# A minibinder for a Yersinia KdgM family porin

The starting design is an 82-residue minibinder that lays one strand and one long helix against its target, an oligogalacturonate-specific porin of the KdgM family from Yersinia.

Target sequence: PGFSLDSTSDSNNYRPYIRGKVAFTDDFSTSLRYRPYYKRNQPAQTKSTEKGHEFTMLFAYNFLKDYSAEYELNYKKSEDEILANKEKYEWAHDVKIAYKWDKNWKPYMAIGNVPGSKVTDERQTRYRVGIQYSFG

Starting design: GEVEEEFAEVAERQLQHVEDEAEDMAEEVEKTGKSIIQFELTVYPNGEGYLFLFFSITIPIYHKGHVVVFVLQVAVPVKVHN

Predicted complex (target, then binder):
Amino acid sequence: PGFSLDSTSDSNNYRPYIRGKVAFTDDFSTSLRYRPYYKRNQPAQTKSTEKGHEFTMLFAYNFLKDYSAEYELNYKKSEDEILANKEKYEWAHDVKIAYKWDKNWKPYMAIGNVPGSKVTDERQTRYRVGIQYSFG
Amino acid sequence: GEVEEEFAEVAERQLQHVEDEAEDMAEEVEKTGKSIIQFELTVYPNGEGYLFLFFSITIPIYHKGHVVVFVLQVAVPVKVHN
Repeated sequence: PGFSLDSTSDSNNYRPYIRGKVAFTDDFSTSLRYRPYYKRNQPAQTKSTEKGHEFTMLFAYNFLKDYSAEYELNYKKSEDEILANKEKYEWAHDVKIAYKWDKNWKPYMAIGNVPGSKVTDERQTRYRVGIQYSFG
Repeated sequence: GEVEEEFAEVAERQLQHVEDEAEDMAEEVEKTGKSIIQFELTVYPNGEGYLFLFFSITIPIYHKGHVVVFVLQVAVPVKVHN
């Protein structure tokens, strides 16, 4: 289990979480994270509260010896506020493929489909490319 | 305006993504005992791009049977213009 906090001059955001993982085979696993959130906005003239529930499901596959793929599904359900799709809920999707180049280096790329803004009410495609270096 | 508001919402969403990745890396560091540095470029279709450097470095300190882990996280957003 874990807990995260962040704070700004205008808000406090509290997001404790619980995560469970099940390895069905040596090459396939899934995990589920439940993260309730409570964010208190305290601008100088207005106070507001954003609260709700976030669920994250991850499916992870290993293949071809050194490759891995992950599918991540995120669901957010607000209790009161309208989210970016003008609903009290939103979904996000992401697919990542990584290659274990050696024991230290793991380049990856990903494509996601995430909620847009409250203004446009359009979903956005998100592209990511990166590399992870592990040591110690 | 609407453009500035949309930009702020995308930036906030990107910060949430960074925080989520940092949590995942911290868990991986705790599980494996290894430190991780990660570089990531994120690009959105509206032309905005972000470059992030992530650290998750484990520094174990043993005191009366406790282990204290310090995690350093750095994110550097860089906007990409058309």

The structures and binding outcomes described here all come from computation, and none has been checked by experiment.

The binder's first strand runs antiparallel to the target's last, with binder residues 35, 37, 39, 41 and 43 making backbone hydrogen bonds to target Phe135, Tyr133, Ile131, Val129 and Tyr127. The intervening side chains point the other way, where binder Gln38 and Glu40 meet a polar patch formed by target Tyr108, Arg128 and Gln132. The first helix presents a row of carboxylates to target Arg15, Arg19, Arg33, Arg35, Lys39 and Arg128, and its early turns reach the target loop around Lys118.

Each candidate is built on the running best and replaces it only if it fares better. Substitutions always refer to the binder.

## Leu41Tyr

Leu41Tyr leaves predicted binding essentially unchanged. The tyrosine keeps the backbone hydrogen bond to target Val129 but loses the leucine's side-chain contact with it. That packing seems to matter little, and the starting design remains the running best.

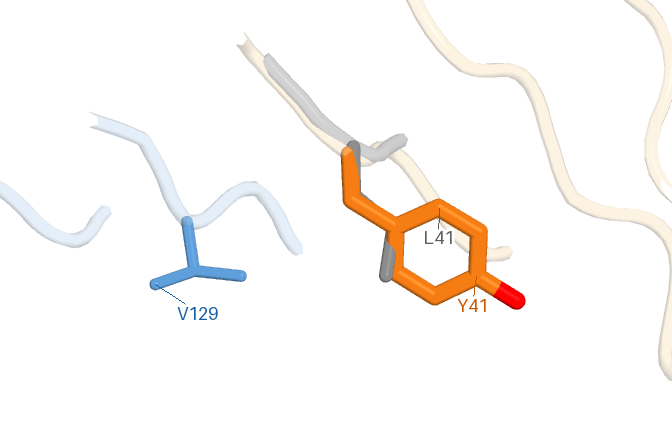
Leu41Tyr beside target Val129, with the old side chain in gray, the new one in orange and the target in blue. These views use one predicted model apiece and draw its polar contacts as dashes; some don't hold up in repeat predictions, and the text doesn't count them.

## Glu6Arg + Glu28Leu + Glu40Leu + Tyr44Trp

With Glu6Arg + Glu28Leu + Glu40Leu + Tyr44Trp, predicted binding is sharply reduced, and the binder can no longer be placed reliably. Glu6 and Glu28 have little contact to lose, whereas Tyr44 rests against target Gln124 and Arg126, and Glu40 bonds to target Tyr108 and Arg128. Leucine cannot make those polar bonds, so position 40 is a reasonable suspect, though the substitutions cannot be separated.

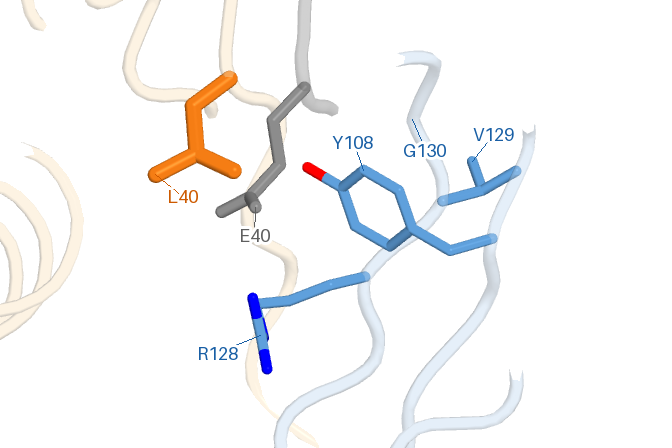
Glu40Leu laid onto the earlier design's pose, near target Tyr108, Arg128, Val129 and Gly130.

## Glu23Thr + Ser35Glu + Glu40Tyr + Leu41Glu

Glu23Thr + Ser35Glu + Glu40Tyr + Leu41Glu underperforms badly in silico, again with no dependable docking position. It removes the carboxylate that pairs with target Arg33 and Arg35, puts charges beside hydrophobic target Phe135 and Val129, and brings a bulky ring to the site by Tyr108 and Arg128. Several of these could contribute, although position 40 is common to both collapses.

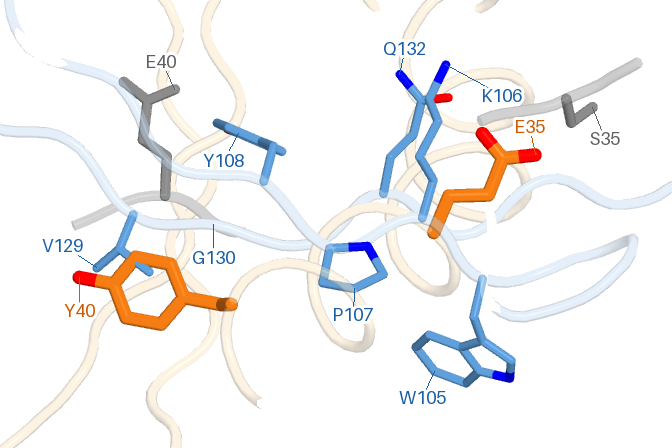
Glu40Tyr and Ser35Glu laid onto the earlier design's pose, with target residues including Tyr108, Val129, Gly130 and Gln132.

## Gln38Phe

Predicted affinity is about the same with Gln38Phe. The ring still touches target Gln132 but gives up the glutamine's hydrogen bonds to Tyr108 and Gln132. Elsewhere, binder His17 gains a hydrogen bond to target Arg126 while binder Glu23 loses its salt bridge to Arg33, so gains and losses may cancel. Gln38 stays.

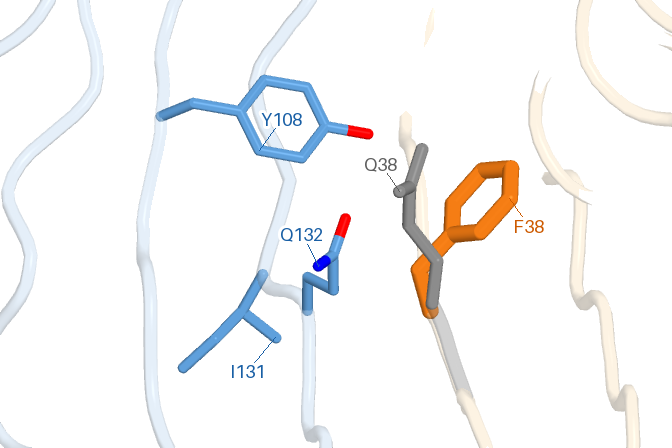
Gln38Phe among target Tyr108, Ile131 and Gln132.

## Val43Phe

Val43Phe is predicted to improve binding and becomes the running best. Valine offers target Tyr127 only a backbone hydrogen bond, and phenylalanine adds side-chain packing against it. Binder Ile37 also gains contact with target Tyr133, and binder Asn46 with Gln124. In this background, the aromatic contact plausibly helps seat the end of the strand.

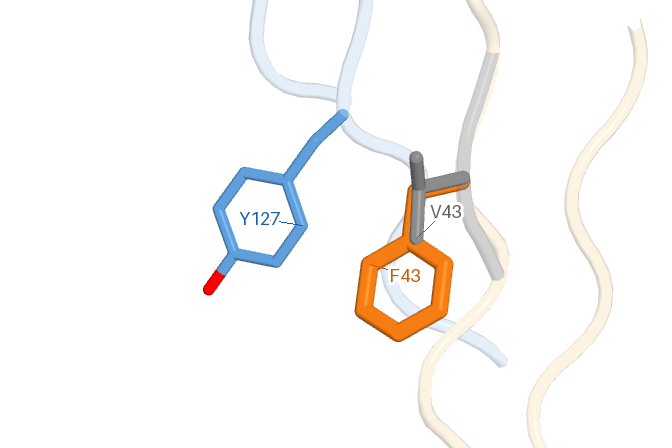
Val43Phe next to target Tyr127.

## Gly47Lys

Adding Gly47Lys raises predicted affinity further. The glycine, in the loop after the binder's first strand, has no lasting contact, but lysine reaches target Glu122 and forms a salt bridge. This may explain the gain, even though binder Glu19 loses its pairing with target Arg15. The running best now carries Val43Phe + Gly47Lys.

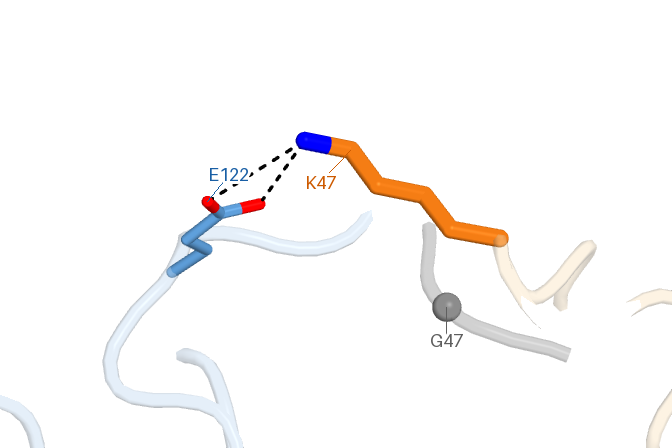
Gly47Lys and target Glu122, with the old binder laid onto the new pose.

## Glu40Gln

Glu40Gln makes no appreciable difference to predicted binding. The salt bridge to target Arg128 becomes a hydrogen bond, while the bond to Tyr108 and the packing against both persist. The site apparently needs no formal charge if a similarly shaped polar group fills it. The running best keeps Glu40.

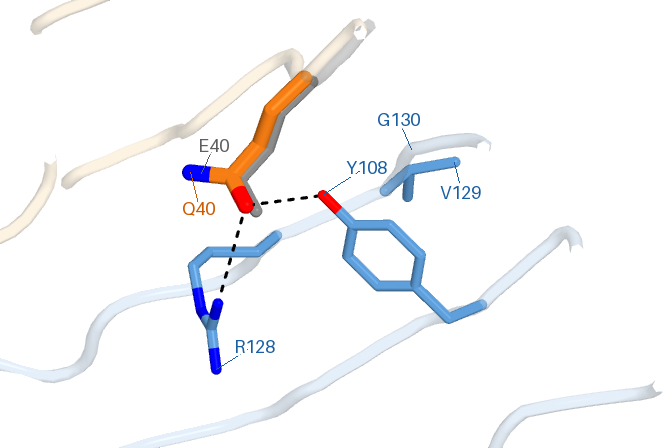
Glu40Gln with target Tyr108, Arg128, Val129 and Gly130.

## Phe43Gln

Phe43Gln is predicted to impair binding and is dropped. The backbone hydrogen bond to target Tyr127 survives, but the side-chain packing goes, and new contacts from binder Arg13 to target Pro115 do not make up the difference. A polar amide probably suits this aromatic neighbour less well than a hydrophobic group does.

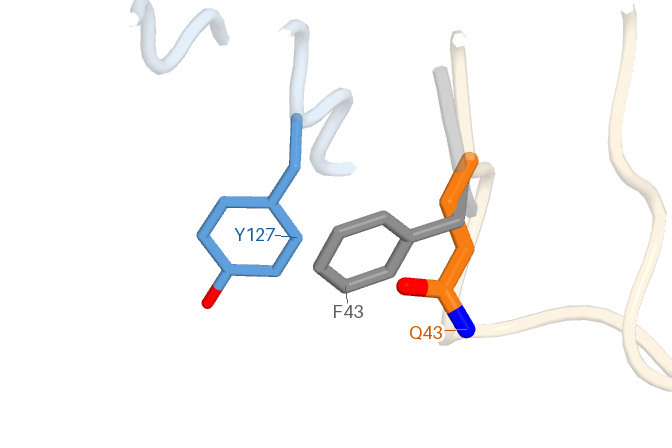
Phe43Gln next to target Tyr127.

## Phe39Met

Phe39Met performs on a par with the running best in silico and is not kept. Methionine retains the backbone pairing with target Ile131 without reproducing the ring's contact. As at position 41, the main chain seems to do most of the work.

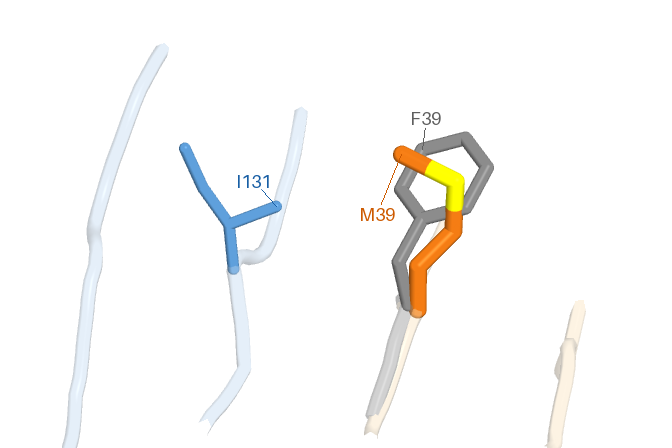
Phe39Met beside target Ile131.

## Glu21Gln + Ile36Lys + Glu40Gln + Phe43Val

Glu21Gln + Ile36Lys + Glu40Gln + Phe43Val outperforms the running best in silico and takes its place. Lys36 adds a hydrogen bond to target Gln132 and extends the isoleucine's packing to Ser134. Both salt bridges to target Arg128 disappear: Gln21 only grazes it, while Gln40 hydrogen-bonds to it and to Tyr108. Binder Met25 gains contact with Gln132, and binder Leu41 with Val129.

Position 43 returns to valine and loses its packing against target Tyr127, so the ring is dispensable in this setting. Glu40Gln alone was neutral, and no single substitution can be credited. The design carried forward differs from the start by Glu21Gln + Ile36Lys + Glu40Gln + Gly47Lys.

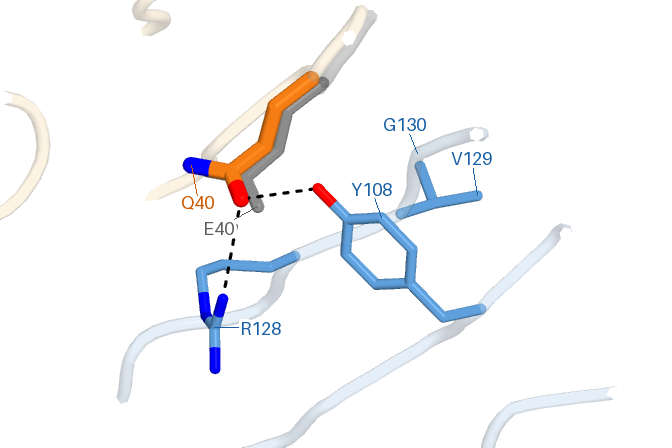
Glu40Gln in the combined candidate, with target Tyr108, Arg128, Val129 and Gly130.

## Glu12Asp

Predicted binding holds level with Glu12Asp. The shorter helix side chain loses the salt bridge to target Lys39 and finds no other steady partner. That ion pair appears to contribute little, and the running best keeps Glu12.

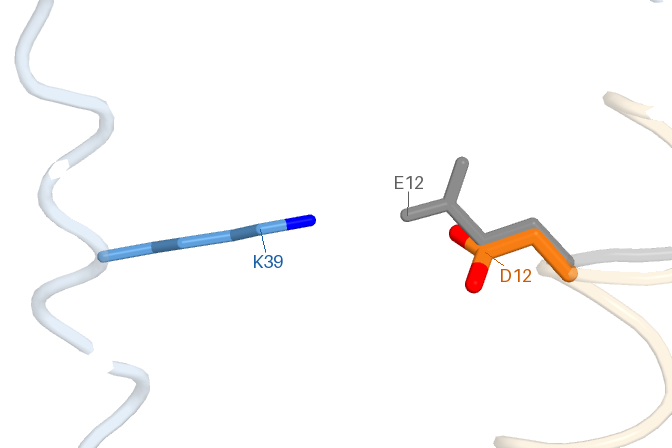
Glu12Asp and target Lys39.

## Glu23Val

Glu23Val neither raises nor lowers predicted affinity noticeably, and is not adopted. Valine still lies against target Tyr17 but cannot pair with Arg35. Binder Asp20 also engages that arginine in the running best, which may make the second carboxylate redundant.

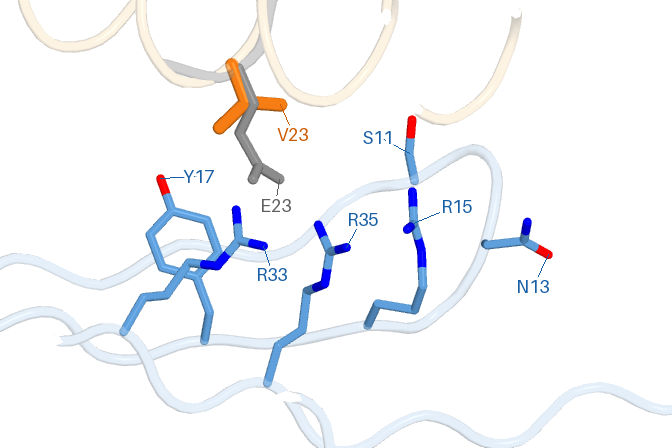
Glu23Val with target residues including Arg15, Tyr17, Arg33 and Arg35.

## Tyr44Gln

For Tyr44Gln, predicted binding is unchanged. Glutamine preserves the packing against target Gln124 and Arg126 and adds a hydrogen bond to Gln124, while the start of the binder's helix loses contacts with target Ser117, Val119 and Thr120. An aromatic ring seems unnecessary here, but there is no net gain, so Tyr44 remains.

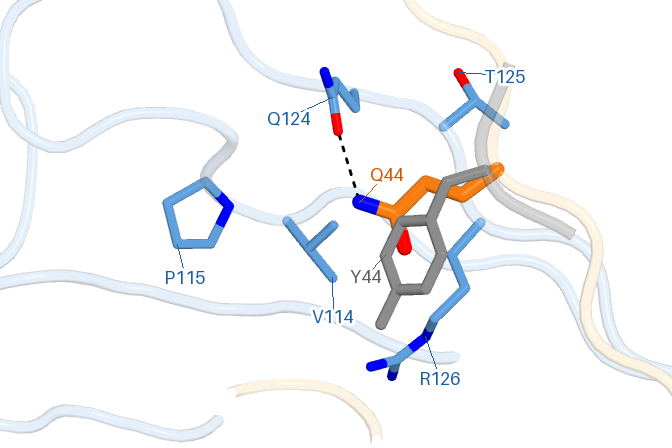
Tyr44Gln with target residues including Gln124, Thr125 and Arg126.

## Lys36Thr

Lys36Thr roughly matches the running best in silico. Threonine stays in contact with target Gln132, and the hydrogen bond moves from that residue to Ser134. Neither lysine's length nor its charge appears essential, though it is retained.

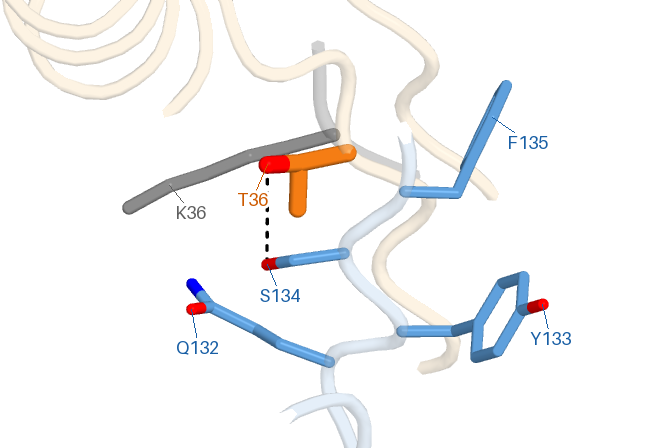
Lys36Thr beside target Gln132, Tyr133, Ser134 and Phe135.

## Val69Ile

Val69Ile has no evident effect on predicted binding. The position lies on the binder's third strand, and neither side chain touches the target consistently, which fits the neutral result. Val69 stays.

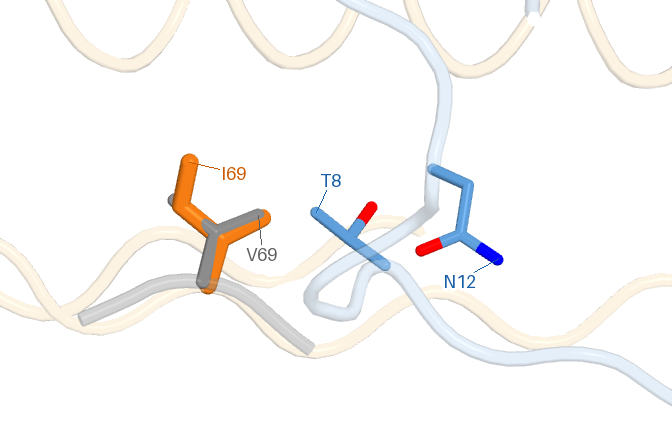
Val69Ile with target Thr8 and Asn12.

## Gln21Glu + Ala26Tyr + Glu30Tyr + Ser35Ala

Predicted affinity is lower with Gln21Glu + Ala26Tyr + Glu30Tyr + Ser35Ala, and the candidate is set aside. Glu21 restores a salt bridge to target Arg128, Ala35 keeps serine's contacts with Phe135, and neither new helix tyrosine finds a steady partner. Binder Asp24 now sits near the like charge of target Glu72, and binder Met25 and Lys36 lose their packing against Gln132. These shifts may contribute, but the contacts do not single out a cause.

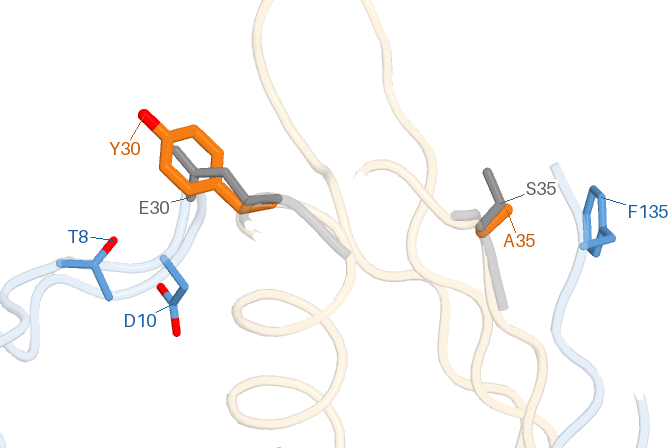
Ser35Ala and Glu30Tyr with target Thr8, Asp10 and Phe135.

## Glu6Met + Glu19Asp + Lys36Val + Lys47His

Glu6Met + Glu19Asp + Lys36Val + Lys47His leaves predicted affinity about where it was and is not carried forward. Met6 keeps contact with target Ser117 and trades Thr120 for Val119, while position 19 remains without a steady partner. Val36 touches target Gln132 and Ser134 without lysine's hydrogen bond, and His47 loses the salt bridge to Glu122. Either the other substitutions compensate, or that bridge matters less in this background.

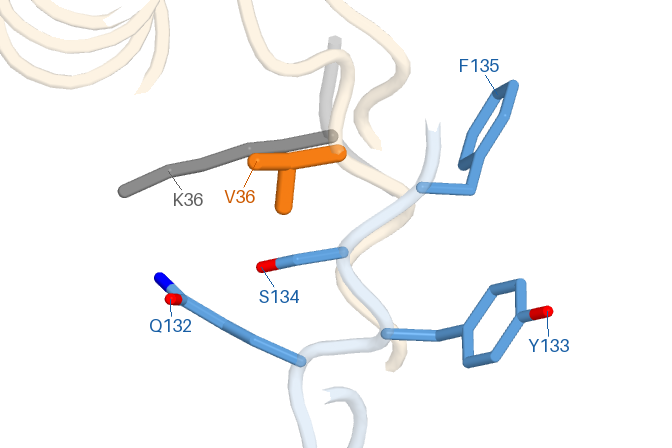
Lys36Val beside target Gln132, Tyr133, Ser134 and Phe135.

## Leu41Phe

With Leu41Phe, predicted binding is again unchanged, so leucine stays. Phenylalanine keeps both the backbone hydrogen bond and the packing against target Val129. Together with the tyrosine result, this suggests that the position has room for a ring but gains nothing from one.

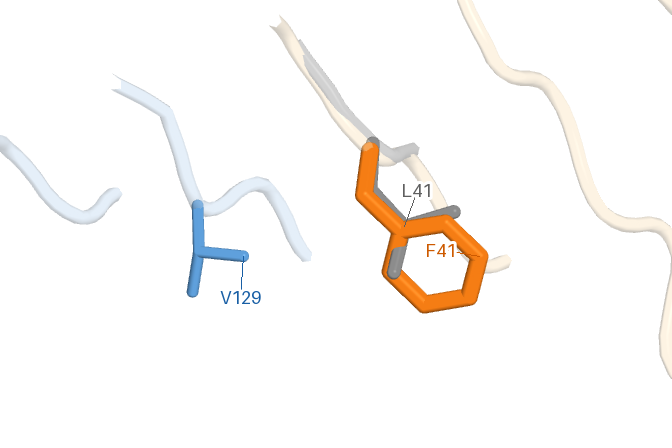
Leu41Phe beside target Val129.

## The best design

The overall best carries Glu21Gln + Ile36Lys + Glu40Gln + Gly47Lys. It far outperforms the starting design in silico, and its interface is modelled with confidence.

Final design: GEVEEEFAEVAERQLQHVEDQAEDMAEEVEKTGKSKIQFQLTVYPNKEGYLFLFFSITIPIYHKGHVVVFVLQVAVPVKVHN

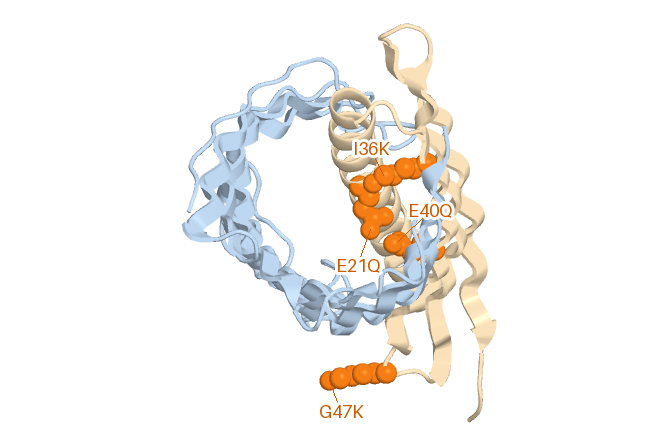
The whole final complex, with the target in pale blue, the binder in pale orange and the side chains that differ from the start as orange spheres.

## What this target wants from a binder

The predictions favor a binder strand that pairs with target Tyr127 through Phe135, using the backbone of binder residues 35 to 43. Large hydrophobic side chains serve at 39 and 41, with little preference among those tried. At 43, phenylalanine is predicted to help in one background, valine serves in the best design, and glutamine fares worse than phenylalanine.

On the strand's other face, they favor glutamine or glutamate at 40, bonding to target Tyr108 and Arg128. Positions 36, 38 and 44 are more permissive, with every tolerated side chain staying in contact with target Gln132 or, for 44, Gln124 and Arg126. Lysine at 47, facing target Glu122, improves predicted binding, although histidine is tolerated alongside other substitutions.

On the helix, the best design keeps Asp20, Asp24 and Glu27 against target Arg15, Arg35 and Arg19, though these were never varied. More ion pairs do not automatically mean higher predicted affinity: those from 12 and 23 are individually dispensable, and the best design has none to Arg128.

The predictions argue for caution with leucine or tyrosine at 40, glutamate at 35 or 41, and tyrosines at 26 and 30 that reach no partner. Each appears only in a combination that fared worse, so its individual cost is uncertain.